# Side-chain replacements in a minibinder against ribonuclease H

The target is ribonuclease H from Actinomycetes.

Target sequence: MSIVAAADGSSLRNPGPSGWAWYVDDEHWDAGGFATGTNNIGELTAVAELLAATAHLDEDLLILCDSRYVIDSLTSWLPGWKRRGWRKADGKPVKNAELMKRLDELMAGRRLRFEWVRGHAGHPLNERVDDLARAQARAWDLGQPIPGGPGWAGKRGADTGAETDDSEAPDALF

Starting binder: PELDLDEYDEDESEDEAYRRLYRRFRRAAREEGFGDEEIREVIRLYLEQYYDPDLSPDEEIRAFRAFLRARRAQQ

The two are predicted to dock like this:
Amino acid sequence: MSIVAAADGSSLRNPGPSGWAWYVDDEHWDAGGFATGTNNIGELTAVAELLAATAHLDEDLLILCDSRYVIDSLTSWLPGWKRRGWRKADGKPVKNAELMKRLDELMAGRRLRFEWVRGHAGHPLNERVDDLARAQARAWDLGQPIPGGPGWAGKRGADTGAETDDSEAPDALF
Amino acid sequence: PELDLDEYDEDESEDEAYRRLYRRFRRAAREEGFGDEEIREVIRLYLEQYYDPDLSPDEEIRAFRAFLRARRAQQ
């Protein structure tokens, strides 16, 4: 285990202006936002951006997340959703299916662990990403986007920009 | 249908609401006669296959109880 990162999302009116962030240290972090999303879309986006930014690394990745739903989605339910064509038993699509498909691709072949942390309980990395994501959501609410972070040097994204366009909300909300 | 007094937080509420709903699911499954091991599995199955975040917590609990009763009828 070599890299510990936090990931978080924020939505002002849920749904509404949203932000996402991931953070390892002051030299390795990023943040962004979009006009309309949810807290879950923001947090899932943060995990996706972290995975894309670290895809070139060989180290194990521990992801801290304050959403049990996000962790359960990615670690427990996603394989079943994939097998069933991204539909629930009642025939409705899985919520946020396109983002979940992207996450499935980004997680493939990675050595990942997720750890739940209690939000607002003083964990330094979680508090940092919460602040970063909220700042992005507020900037998007004002129509004045702010810069992200430095990312990770030597980043190799699986798909350059196609699925990370932050000007458009995912199709499904949660 | 009372919310838990200590755990209402509208701003970050999706995780807190999810965790509170999970506790309500556990209580409902226990009341329907499921044991502790089985409770985890039936909640996992419901959340994976039927969970609809657009439902209110009370609607979710009613849907979950219907799921539990249907599952027991198949056993």

Every structure and binding outcome described here is computed, not measured.

1. Are Y18D and R19Y together likely to make the binder stickier? No, likely less sticky, and no reliable pose emerges. In the binder's second helix, Tyr18 lies against the target's Arg68, Tyr69 and Trp77 and hydrogen-bonds to its Asp72, while Arg19 rests on target Trp116, near the like charge of Arg118. Aspartate removes a ring and may repel Asp72, but either replacement could be responsible.

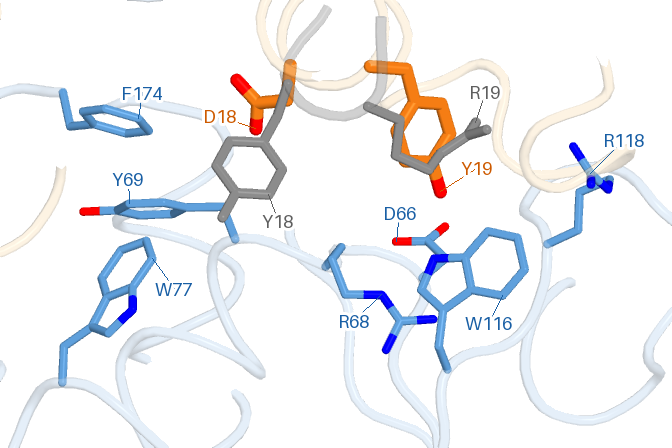
Y18D and R19Y overlaid on the earlier pose near target Arg68, Tyr69, Trp77 and Trp116, with old side chains gray, new ones orange and target residues blue. Each close-up shows one of several predicted models, with close polar atoms joined by dashes; some don't hold up in repeat predictions, and the text doesn't count them.

2. In which direction does S13T push predicted binding? Downward, leaving the pose uncertain. Binder Ser13 is a loop residue with no lasting hold on the target, so its contacts do not explain why an added methyl group hurts.

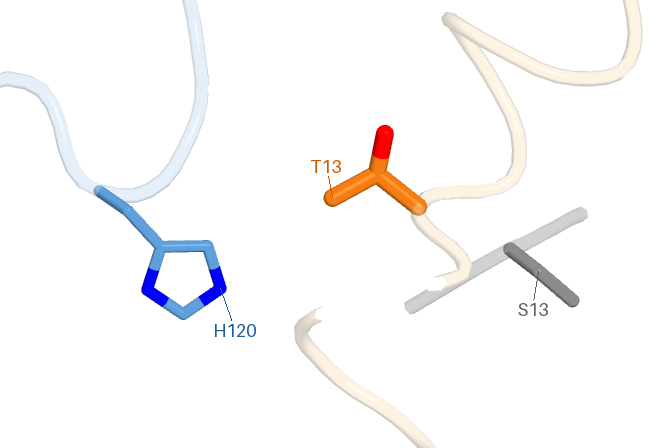
S13T with target His120.

3. Say the binder takes E48D and Y51T: gain, loss or no real change? A predicted loss, with no dependable pose. Glu48, in the binder's third helix, touches target Trp77, makes a backbone hydrogen bond with Trp81 and forms a salt bridge with Arg84. Binder Tyr51, in the following loop, leans on target Tyr69 and makes a backbone hydrogen bond with Lys88. Both new side chains are shorter and may fall short of these partners.

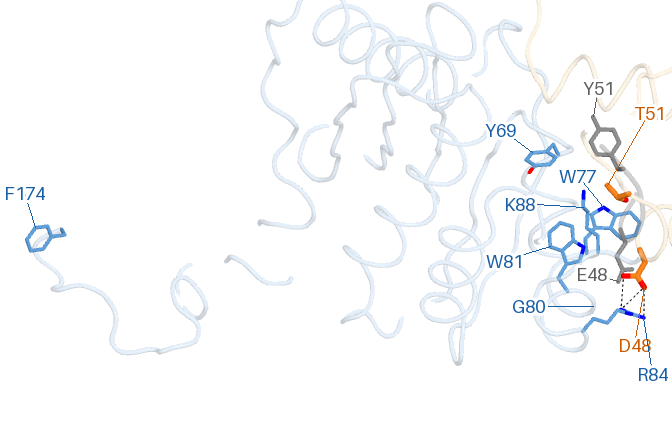
E48D and Y51T with target Tyr69, Trp77, Trp81, Arg84 and Lys88.

4. Do E12D and E48R make the binder stick better? No, predicted binding worsens and its placement becomes unclear. The binder's loop residue Glu12 has no regular partner. At position 48, arginine reverses the charge that pairs with target Arg84, plausibly turning attraction into repulsion.

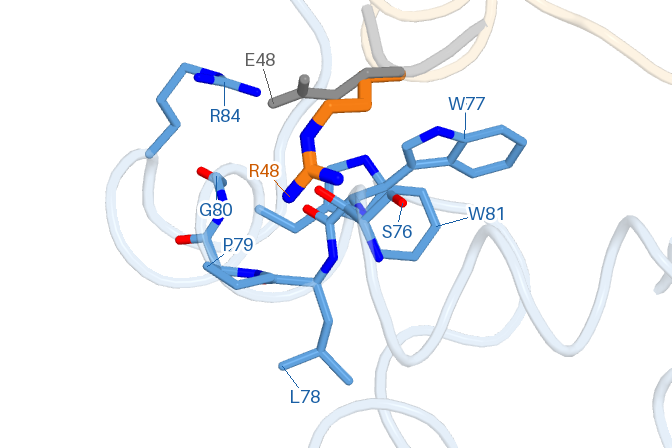
E48R overlaid on the earlier pose near target Trp77, Trp81 and Arg84.

5. Is a binder with D15P and R44K likely to be stickier? No, likely less so, without a convincing pose. Asp15, in the binder's second helix, sits against target Asp66 and Ser67 and hydrogen-bonds to the backbone of Arg68. Proline's side chain cannot make that bond and may distort the helix. Arg44, in the binder's third helix, only grazes target Trp77, though lysine's part in the loss is not isolated.

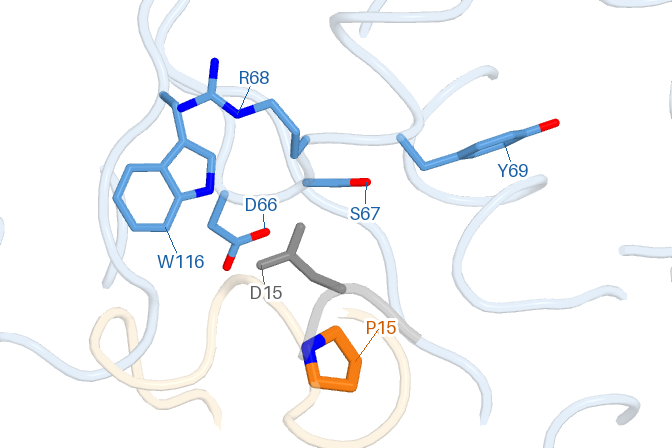
D15P overlaid on the earlier pose near target Asp66, Ser67 and Arg68.

6. Which way do Y18F and Y51R move predicted binding? Downward, and the pose is unresolved. Phenylalanine lacks the hydroxyl that binder Tyr18 offers target Asp72, and arginine puts a flexible, charged chain where a ring meets target Tyr69. Either could matter.

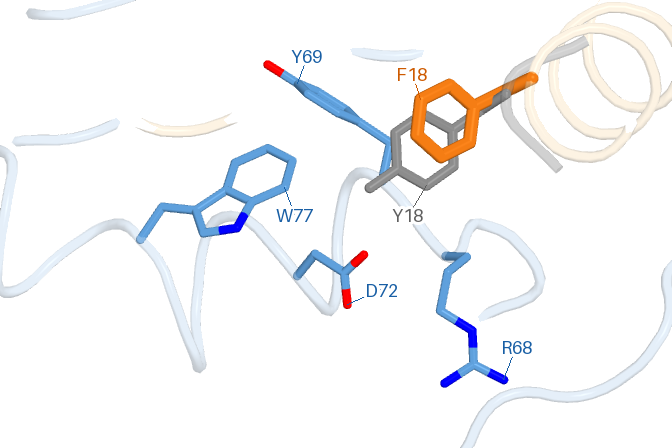
Y18F overlaid on the earlier pose near target Arg68, Tyr69, Asp72 and Trp77.

7. Say E12D goes in alone: gain, loss or no real change? No real change is predicted, although the pose moves. Neither acid at this binder position keeps contact with the target. This points to E48R as the likely cause of the loss in step 4. The starting binder remains the running best.

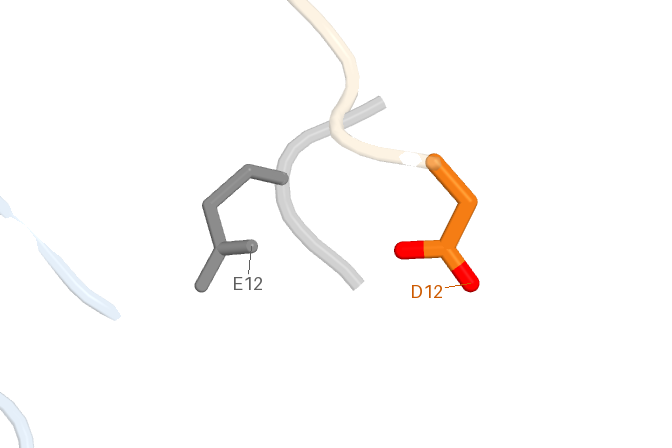
E12D with the old binder overlaid on the new pose, and no target residue near enough to draw.

8. Do E14D and D15E help the binder stick? No, modelled binding is worse, with no trustworthy pose. Glu14, in the binder's second helix, hydrogen-bonds to target Asn14 and touches Asn39, while binder Asp15 bonds to the backbone of target Arg68. The swap preserves both charges, suggesting that side-chain length matters at one or both positions.

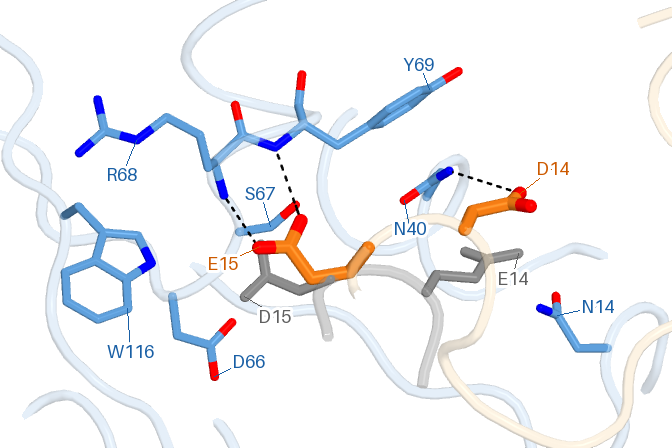
E14D and D15E with target Asn14, Asp66, Ser67 and Arg68.

9. Are E14M and Y51L likely to make the binder stickier? No, likely less sticky, with its position in doubt. Methionine is a poor substitute for glutamate as a hydrogen-bond partner for target Asn14, and leucine offers target Tyr69 no aromatic face. Their effects cannot be separated here.

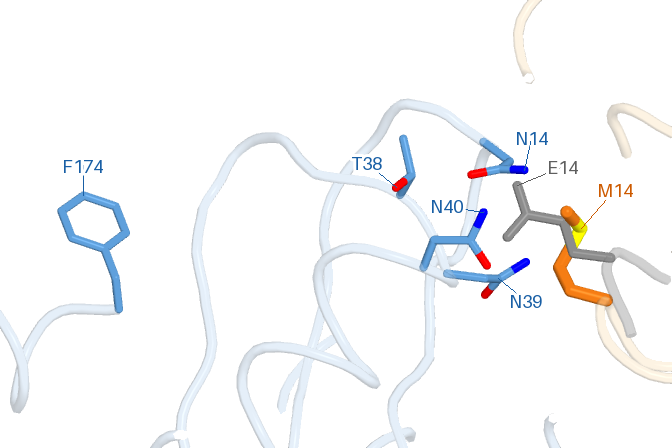
E14M with target Asn14, Asn39 and Asn40.

10. In which direction does E14L alone push predicted binding? Downward, and no clear pose is found. Leucine's side chain cannot hydrogen-bond to target Asn14. Together with the aspartate and methionine variants, this suggests that binder position 14 needs both a polar tip and glutamate's reach.

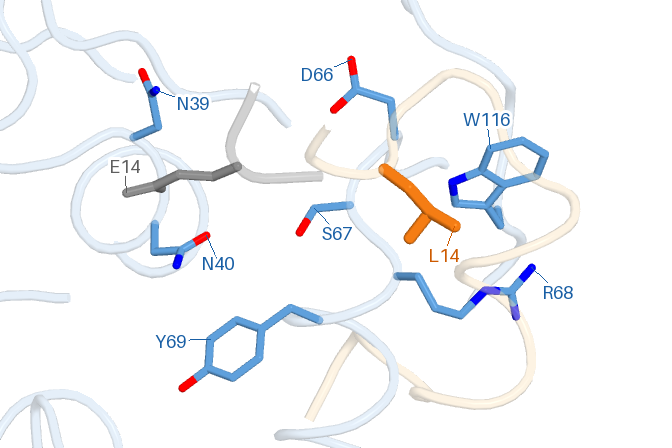
E14L overlaid on the earlier pose near target Asn39 and Asn40.

11. Say the binder carries D15S: gain, loss or no real change? A computed loss, again without a reliable pose. Serine can hydrogen-bond, but it is short and uncharged. Since the proline and glutamate variants also fall behind, aspartate's particular length and carboxylate may be what suits the backbone of target Arg68.

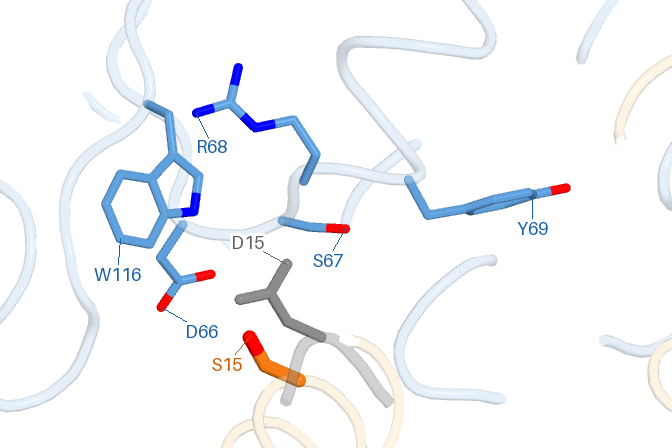
D15S overlaid on the earlier pose near target Asp66, Ser67 and Arg68.

12. Does the binder stick better with Y18D and Q49M? No, binding is predicted to weaken, and the pose is uncertain. Gln49, in the binder's third helix, touches target Ala89, and their backbones share a hydrogen bond that methionine could in principle keep. Suspicion falls on losing binder Tyr18, as in step 1, but Q49M is not tested alone.

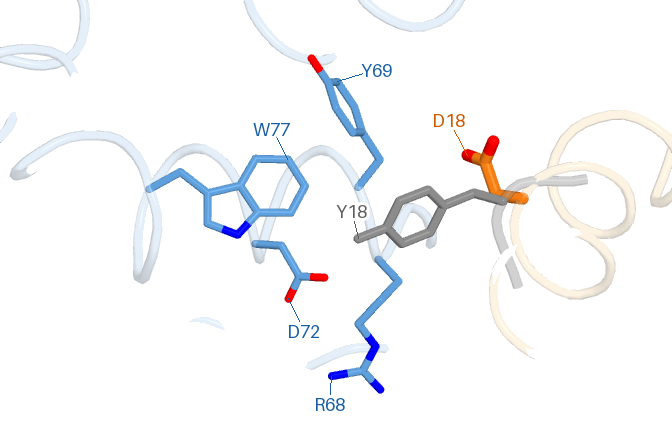
Y18D overlaid on the earlier pose near target Arg68, Tyr69, Asp72 and Trp77.

13. Is Y18F by itself likely to make the binder stickier? No, likely less sticky, with no settled pose. Only the hydroxyl is removed, so the hydrogen bond from binder Tyr18 to target Asp72 appears important. This replacement could account for step 6 without Y51R.

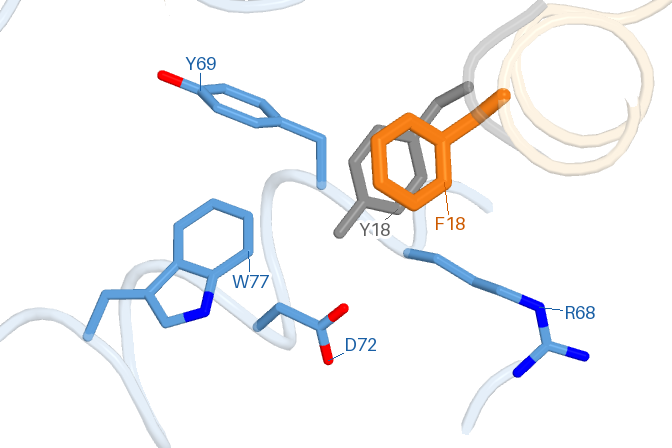
Y18F with target Arg68, Tyr69, Asp72 and Trp77.

14. In which direction do Y22R and R44M push predicted binding? Sharply upward. In the binder's second helix, Tyr22 has no consistent target contact, whereas Arg22 forms a salt bridge with target Asp72 and lies along Arg68 despite their like charges. Binder Met44 settles against target Asp72 and Trp77, where Arg44 only brushes the tryptophan. Elsewhere, binder Glu48 gains contact with target Gly80 and binder Gln49 with target Arg84, while binder Asp15 loses touch with target Asp66. The new charge pair and the closer packing may both contribute, and neither is isolated. Both replacements are carried forward as the running best.

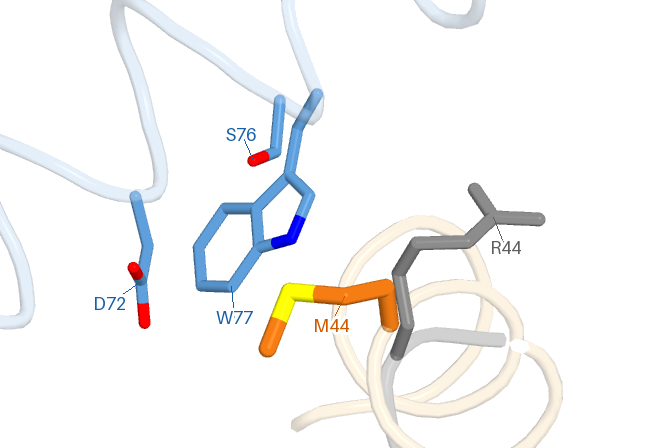
R44M with target Asp72, Ser76 and Trp77.

15. Say Q49L is added to the running best: gain, loss or no real change? A predicted gain, so it is kept. Binder Gln49 now rests on target Arg84 and retains its backbone hydrogen bond with Ala89. Leu49 preserves both and also nestles against Ala89, probably because a nonpolar side chain suits alanine's methyl group and arginine's hydrocarbon stem. Meanwhile, binder Met44 trades its packing on target Trp77 for a backbone hydrogen bond with it.

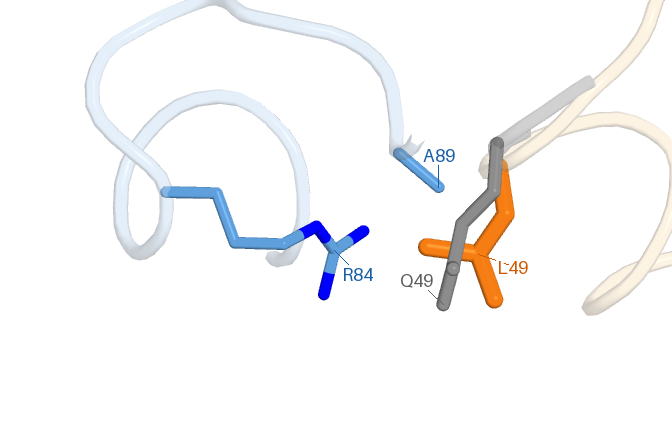
Q49L with target Arg84 and Ala89.

The best design overall carries Y22R, R44M and Q49L. It is predicted to bind far better than the starting binder, with a confidently modelled interface.

Final binder: PELDLDEYDEDESEDEAYRRLRRRFRRAAREEGFGDEEIREVIMLYLELYYDPDLSPDEEIRAFRAFLRARRAQQ

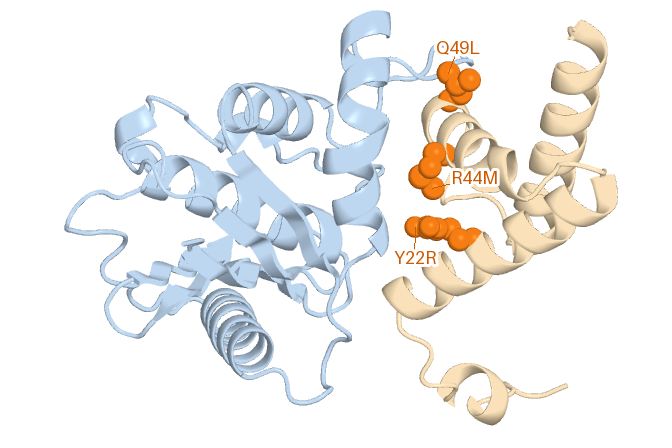
The whole final complex, with the target pale blue, the binder pale orange and the side chains that differ from the start as orange spheres.

On the binder's second helix, the predictions favor precisely placed polar groups: Glu14 for target Asn14 and Asn39, Asp15 for the backbone of target Arg68, and Tyr18, hydroxyl included, for target Asp72. They also favor the combination of a positive Arg22 beside target Asp72 and an uncharged Met44 against target Asp72 and Ser76. On the third helix, they favor a long acid at position 48 for target Arg84 and a nonpolar leucine at 49 against target Arg84 and Ala89. Binder Arg19 on target Trp116 and binder Tyr51 on target Tyr69 seem worth keeping, though each is changed only in pairs. Binder Leu47, Tyr50 and Pro53 also touch the target but are untested.

The predictions argue against nonpolar residues at binder position 14, changes to Asp15, loss of the Tyr18 hydroxyl and a positive charge at 48. Even modest replacements deserve caution: E12D is tolerated, but the neighboring S13T lowers predicted binding although Ser13 has no steady target contact.